Changes to a nanobody against a Chryseobacterium protein

The target is a DUF5640 domain-containing protein from Chryseobacterium.

Target sequence: MKKLIFTLSLVVLPLFSCSSSDNDEQTTNPTTVNNKINPPAWIIGKWTSYLGDTAYQSYTFSNGDIVMSMGGYSQSYKYIADNGGYSQTSSDTEFTFILANGGVSQIFKFKKVTATKLNFDNGNSITEFIKE

Starting nanobody, numbered sequentially: QVQLVESGGGLVQAGGSLRLSCAASRSNISFLHMGWYRQAPGKQRELVADIFIDGKALYADSVKGRFTIARDNAKNTAYLQMNSLKPEDTAVYYCNAMDLERLYLTLWGQGTQVTVSS

Folding the sequences together gives this model.
């Protein structure tokens, strides 16, 4: 009788703690959360403005990133968003985001004109962008 | 903060020439994308010419062959040479800069008036 201590403390923590150690999740876990940049479906893709027949500036919208391209130069906004410098609002016809860095901010306003045309309003000018 | 100062505007006869200058202070223009925009009365501000960090230049079709943008990094200044001016070139001309490496805001000068008389 003294040798058969049934651990009804089987509730008994040991199995529970071992099972919850969750080794399986470690192999598939995502490394980064970048959901701050979440453009609406209608703006996903690459959009280009033109100066005459020449491509001038592009914005590429994807889930988790916005990339601006100009003159062979490209800049991702993911880093500034990961550091708290991004906010957005969206609707079926408008997408606005704000970049803030070093005490300075800028508003980017995109308005849907058609399925393949946007108007970009930077506060000083309005520029047409065409979906590629 | 970076400041942009335009100069060289004025009144000129049709067919004449002007050279606009944009001097930058508190920054080195060799790190800036620079350009010229213009705004005629009642119109949106429109891109006229851009010069990239590598010196490649782009022009609006309406000015191509007549206007030349250049940068002089030693003088920390960008230029717009305007030849064969037409009355429709009458506008306020604005210098513009963007620091593509630091995601700084687009910066504007105060503008310089160009008036082309017929």
């Amino acid at each position: 009788m003294k040798k058969l201590i049934f651990t009804l403390s089987l509730v008994v923590l040991p199995l529970f703690s071992c099972s919850s150690s969750d080794n399986d999740e470690q192999t598939t876990n995502p490394t980064t959360v970048n959901n701050k940049i979440n453009p609406p479906a209608w703006i996903i893709g690459k959009w280009t403005s033109y100066l005459g027949d020449t491509a001038y500036q592009s914005y590429t919208f994807s889930n988790g990133d916005i990339v601006m391209s100009m003159g062979g130069y490209s800049q991702s906004y993911k880093y500034i968003a990961d550091n708290g410098g991004y906010s957005q609002t969206s609707s079926d016809t408008e997408f606005t985001f704000i970049l803030a860095n070093g005490g300075v901010s800028q508003i980017f306003k995109f308005k849907k004109v058609t399925a393949t045309k946007l108007n970009f309003d930077n506060g000083n000018s309005i520029t047409e962008f065409i979906k590629e | 903060q970076v400041q942009l100062v335009e100069s060289g505007g004025g009144l000129v006869q049709a067919g004449g020439s002007l050279r606009l200058s944009c001097a930058a202070s508190r920054s080195n223009i060799s790190f800036l994308h620079m350009g010229w925009y213009r705004q005629a009365p009642g119109k949106q501000r429109e891109l006229v010419a851009d010069i990239f960090i590598d010196g490649k230049a782009l022009y609006a079709d309406s000015v191509k062959g007549r206007f030349t943008i250049a940068r002089d990094n030693a003088k920390n200044t960008a230029y717009l040479q305007m030849n064969s001016l037409k009355p429709e070139d009458t506008a306020v001309y604005y210098c513009n800069a963007m620091d593509l490496e630091r995601l700084y805001l687009t910066l504007w000068g105060q503008g310089t008036q160009v008036t082309v008389s017929s």

All structures and effects on binding here are a model's predictions, not measurements.

1. Consider Leu103→Thr in CDR3, which is predicted to help binding. Leucine lies against the target's Gln75, Tyr77 and Ile80. In a shifted pose, threonine instead meets target Gly102 and forms a backbone hydrogen bond with Asn101. Binder Arg102 also bonds to Asn101, while binder Gln44 and Met98 gain contacts. The smaller side chain may let CDR3 settle closer to the target. This mutant becomes the working design.

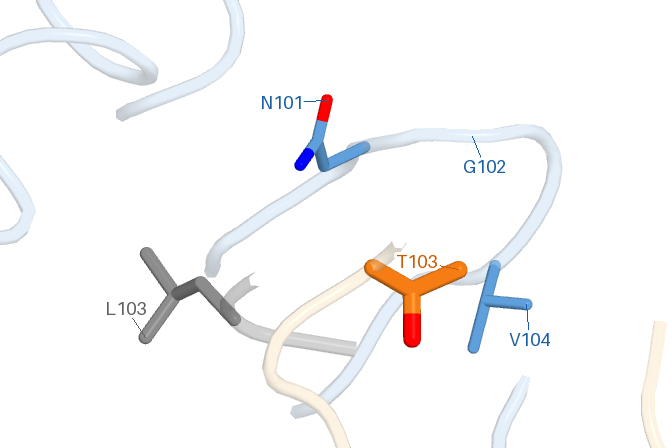
Leu103→Thr near target Asn101, Gly102 and Val104, with the old binder laid onto the new pose (old side chain gray, new orange, target residues blue). Only one of the repeated predictions is pictured each time, with dashes for its possible hydrogen bonds; some don't hold up in repeat predictions, and the text doesn't count them.

2. After Arg102→Thr, also in CDR3, the predicted affinity is higher. Both residues make a backbone hydrogen bond to target Asn101, so that contact does not explain the gain. Elsewhere, binder Leu32 reaches target Met70 and Tyr73, and binder Tyr37 reaches Ser125. Shedding a long, charged side chain may ease the overall fit. The change is kept.

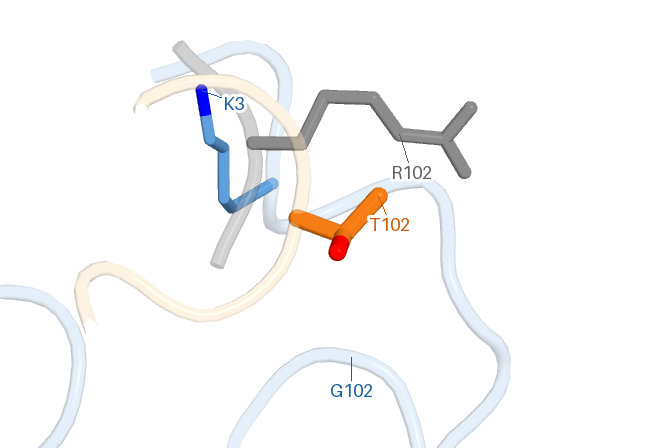
Arg102→Thr, shown with target Lys3 and Gly102.

3. The Leu105→Ser mutant is predicted to bind far more weakly than the working design. This CDR3 leucine rests on target Val104, Ser105 and Gln106, whereas serine only grazes Val104 and Gln106. The pose moves, and the recent contacts of binder Leu32 and Tyr37 disappear. Serine probably offers too little nonpolar surface to anchor the loop. Leucine stays.

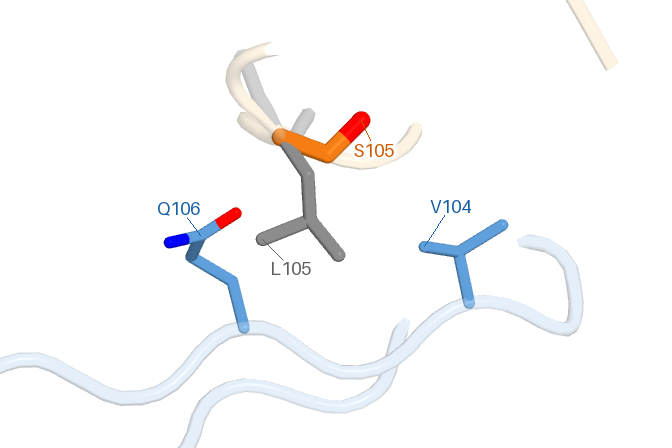
Leu105→Ser beside target Val104 and Gln106, with the old binder laid onto the new pose.

4. With Thr103→Phe, modelled binding deteriorates sharply. In the working design, threonine touches target Val104. Phenylalanine lies against Gln75 instead, in a shifted pose that loses the contacts of binder Leu32 and Tyr37. Like the original leucine, a bulky residue here seems to draw CDR3 toward a less favorable seat. Threonine stays.

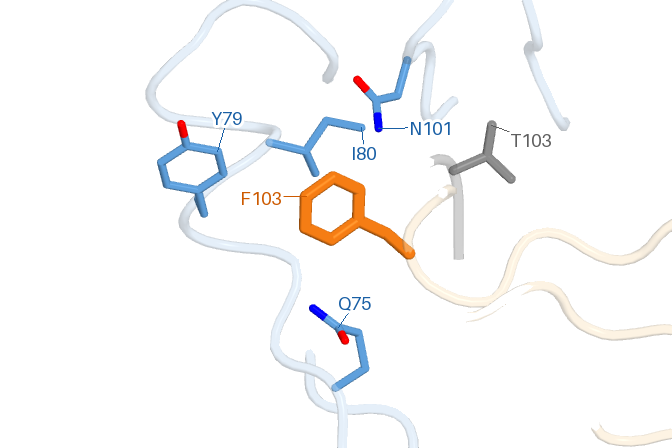
Thr103→Phe among target Gln75, Tyr79, Ile80 and Asn101, with the old binder laid onto the new pose.

5. Consider His33→Pro in CDR1, which is predicted to hurt binding badly. Both residues touch target Met70, but binder Leu32 loses that methionine, and binder Tyr37 and Arg45 lose target Ser125. Proline restricts the backbone and lacks histidine's flat, polar ring, either of which could disturb the neighboring contacts. The change is dropped.

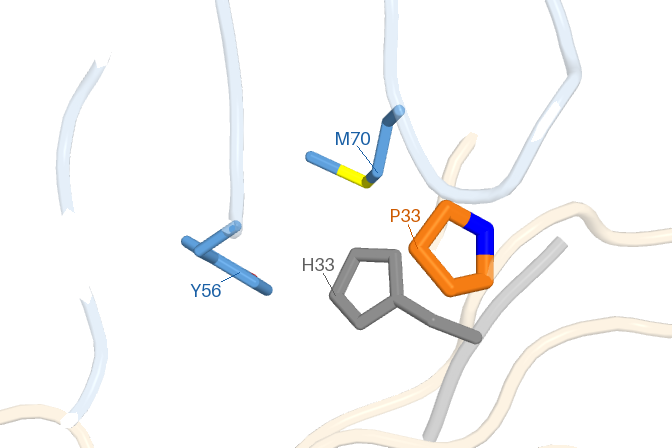
His33→Pro beside target Tyr56 and Met70.

6. After Asp50→Val in CDR2, the computed affinity is higher. Aspartate touches and hydrogen-bonds to target Tyr56. Valine keeps only the contact, and binder Tyr37 now supplies a hydrogen bond to that tyrosine. Binder His33 also bonds to the backbone of target Met70, though binder Leu32 loses its contacts. A compact, uncharged side chain plausibly suits the aromatic ring and avoids burying a charge. Valine joins the working design.

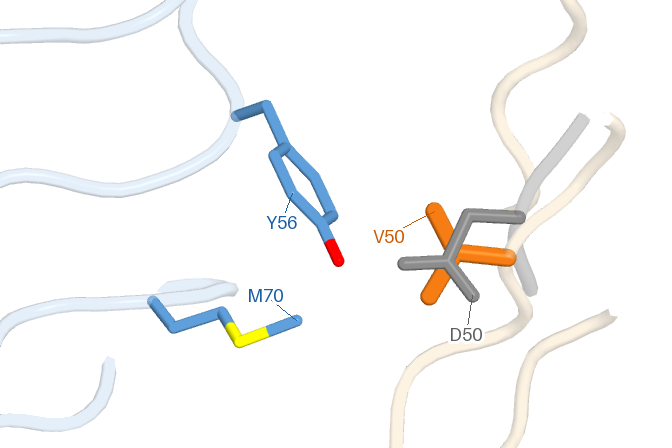
Asp50→Val beside target Tyr56 and Met70.

7. The Val50→Trp mutant is expected to be a much weaker binder. Tryptophan keeps target Tyr56 and reaches Met70 too. However, binder Thr103 loses its bond to target Asn101, and binder Leu105 leaves target Leu99 and Phe108. The large ring may take up room that CDR3 needs in order to settle. Valine stays.

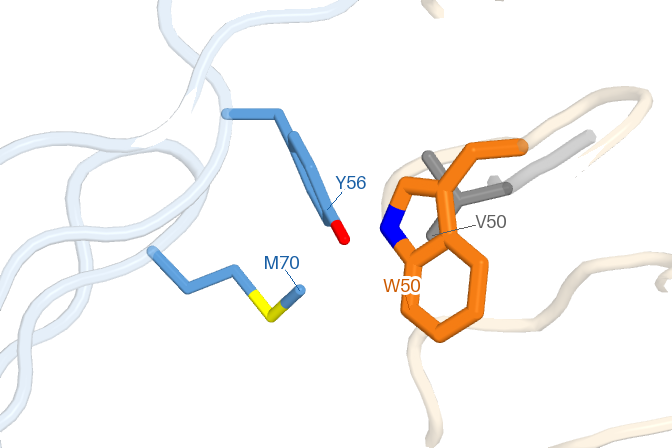
Val50→Trp beside target Tyr56 and Met70.

8. With Tyr104→Pro in CDR3, predicted binding deteriorates. Tyrosine lies against target Gln75, and proline adds Tyr77, Ile80 and Leu99. Yet binder Thr103 loses target Asn101 and Val104, and binder Tyr37 loses its bond to Tyr56. The extra local contact apparently fails to repay these losses. The change is dropped.

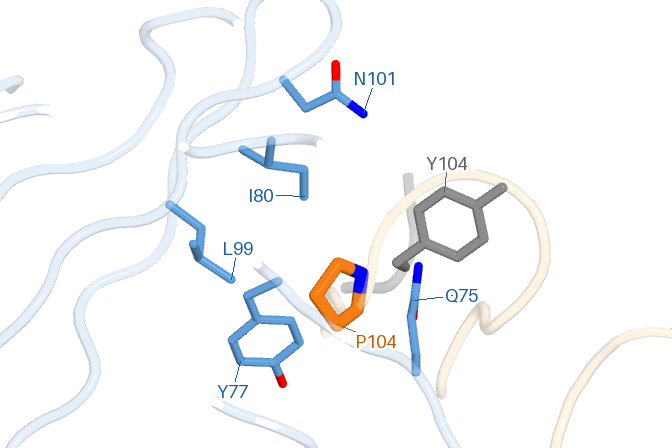
Tyr104→Pro among target Gln75, Tyr77, Ile80, Leu99 and Asn101.

9. Consider Tyr104→Asn, which is predicted to hurt binding severely. Asparagine trades the contact with target Gln75 for a hydrogen bond to Tyr77. The pose shifts, breaking the bonds from binder His33, Tyr37 and Thr103 to target Met70, Tyr56 and Asn101, respectively. A small polar group seems a poor substitute for the ring that helps position the loop. Tyrosine stays.

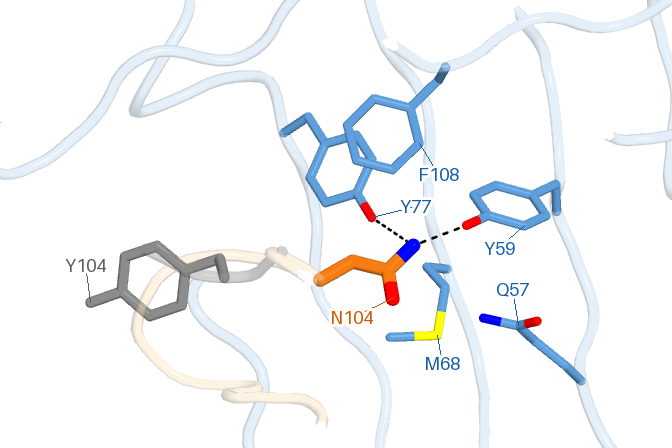
Tyr104→Asn with target Gln57, Tyr59, Met68, Tyr77 and Phe108, the old binder laid onto the new pose.

10. After Phe52→Asp in CDR2, the modelled affinity is far lower. Phenylalanine covers target Tyr56, Met70 and Gly71, while aspartate finds no lasting partner. In the altered pose, binder Asp54 bonds to target Tyr73, but binder His33 and Tyr37 lose their hydrogen bonds and Met98 leaves target Met68. A short, charged side chain likely cannot cover this largely nonpolar patch. Phenylalanine stays.

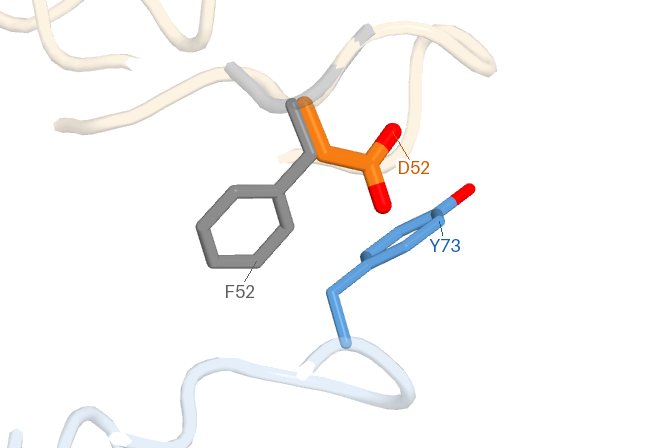
Phe52→Asp with target Tyr73, the old binder laid onto the new pose.

11. The Tyr104→Lys mutant is predicted to bind much more weakly. Lysine gives up target Gln75 and makes no stable contact in its place. The pose moves, and the same hydrogen bonds break as with asparagine. Proline, asparagine and lysine all cost binder Thr103 its bond to target Asn101, suggesting that tyrosine supports its neighbor's placement. The working design is unchanged.

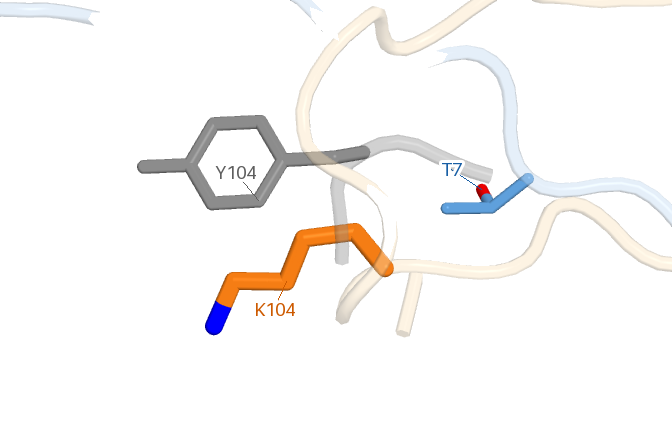
Tyr104→Lys with target Thr7, the old binder laid onto the new pose.

12. With Thr103→Leu, which restores the starting residue, computed binding deteriorates. Threonine touches target Gly102 and Val104 and bonds through its backbone to Asn101. Leucine touches Ile80, Leu99, Asn101 and Val104 but lacks that bond. As the pose shifts, binder Leu105 loses target Leu99 and Phe108, and binder Tyr37 loses its bond to Tyr56. Bulk here again appears to unseat the loop, and threonine stays.

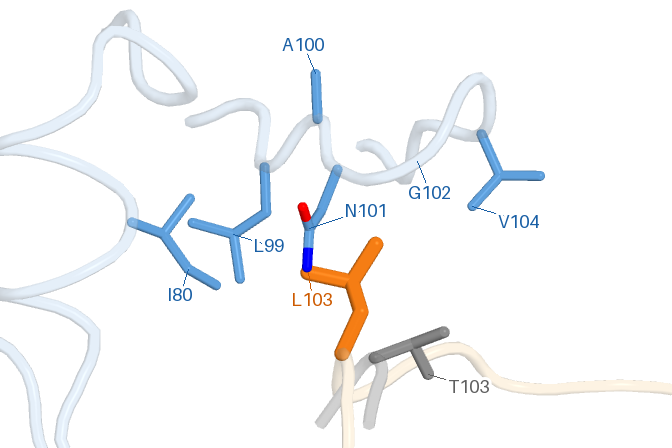
Thr103→Leu among target Ile80, Leu99, Asn101, Gly102 and Val104.

13. Consider Leu100→Met in CDR3, which is predicted to help binding. Leucine touches target Tyr73, and methionine keeps it while also reaching Met68. Binder His33 gains target Gly71 and Tyr73, with no contacts lost elsewhere. The longer, more flexible nonpolar chain probably fits between the target's methionine and tyrosine. This mutant becomes the working design.

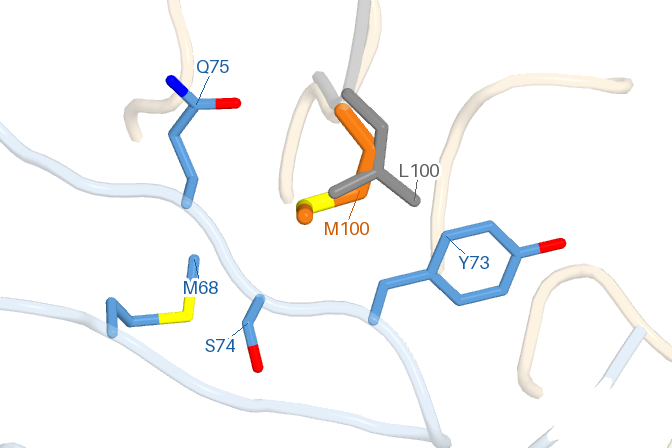
Leu100→Met beside target Met68, Tyr73, Ser74 and Gln75.

14. After Leu58→His in CDR2, the predicted affinity is about the same. Leucine touches target Leu51 and Thr54. Histidine gives up Leu51 but adds a hydrogen bond to Thr54, so the polar gain may offset the nonpolar loss. The working design keeps leucine.

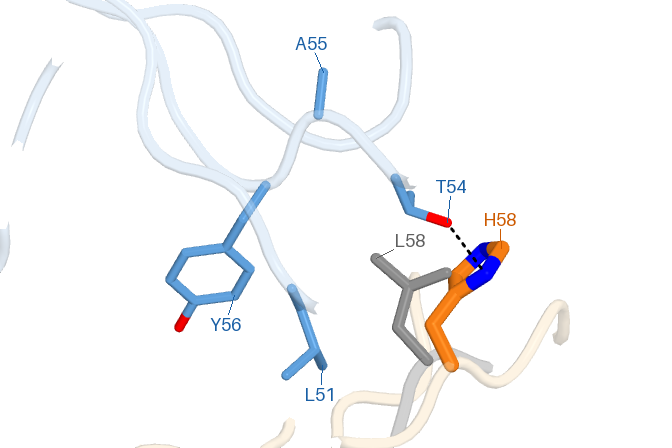
Leu58→His beside target Leu51, Thr54, Ala55 and Tyr56.

15. The His33→Arg mutant is expected to be a weaker binder. Histidine bonds to the backbone of target Met70 and touches Met70, Gly71 and Tyr73. Arginine retains the Met70 contact but bonds to Tyr56 instead. The pose shifts, binder Tyr37 loses its own bond to Tyr56, and binder Arg45 and Met98 lose contacts. Like proline, arginine seems unable to reproduce the fit of histidine's ring. Histidine stays.

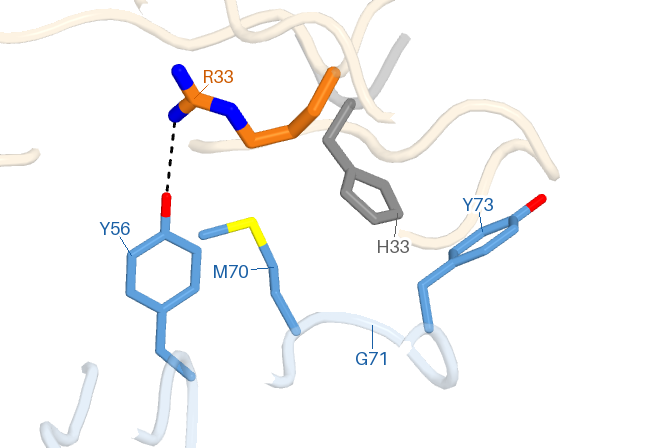
His33→Arg among target Tyr56, Met70, Gly71 and Tyr73.

The best design carries Asp50→Val, Leu100→Met, Arg102→Thr and Leu103→Thr. It is predicted to bind far better than the start, with a confidently modelled interface.

Final sequence: QVQLVESGGGLVQAGGSLRLSCAASRSNISFLHMGWYRQAPGKQRELVAVIFIDGKALYADSVKGRFTIARDNAKNTAYLQMNSLKPEDTAVYYCNAMDMETTYLTLWGQGTQVTVSS

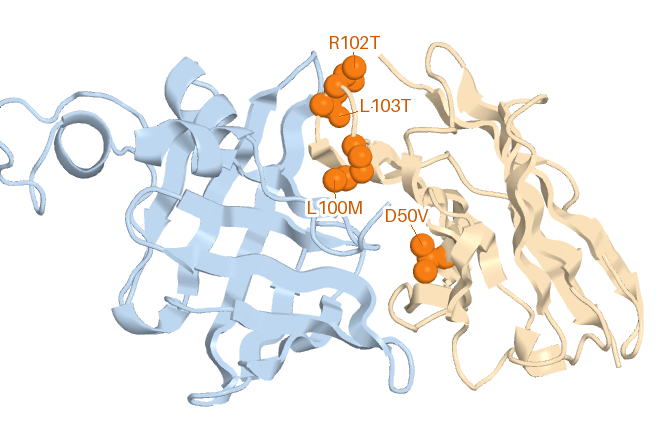
The final complex, with the target pale blue, the binder pale orange and the changed side chains as orange spheres.

The predictions favor close, mostly nonpolar coverage of the target's Tyr56, Met68, Met70 and Tyr73. On the binder, that means a compact, uncharged valine at 50, aromatic phenylalanine at 52 and flexible methionine at 100. His33 adds a hydrogen bond to the backbone of target Met70, and binder Tyr37 adds one to Tyr56. Position 58 accepts leucine or histidine.

In CDR3, the predictions favor threonines at 102 and 103, with backbone bonds to target Asn101, and tyrosine at 104, beside target Gln75. Position 105 prefers nonpolar leucine, which lies against target Leu99, Val104, Gln106 and Phe108. Binder framework residues Gln44, Arg45 and Trp108 also meet the target's Asn124 to Ile126, though no mutant tests them.

The computed results argue against aspartate at binder positions 50 and 52, excess bulk at 50 and 103, arginine at 33 and 102, proline at 33, serine at 105, and proline, asparagine or lysine at 104. Extra contacts at one residue tend not to pay when they cost the surrounding hydrogen bonds.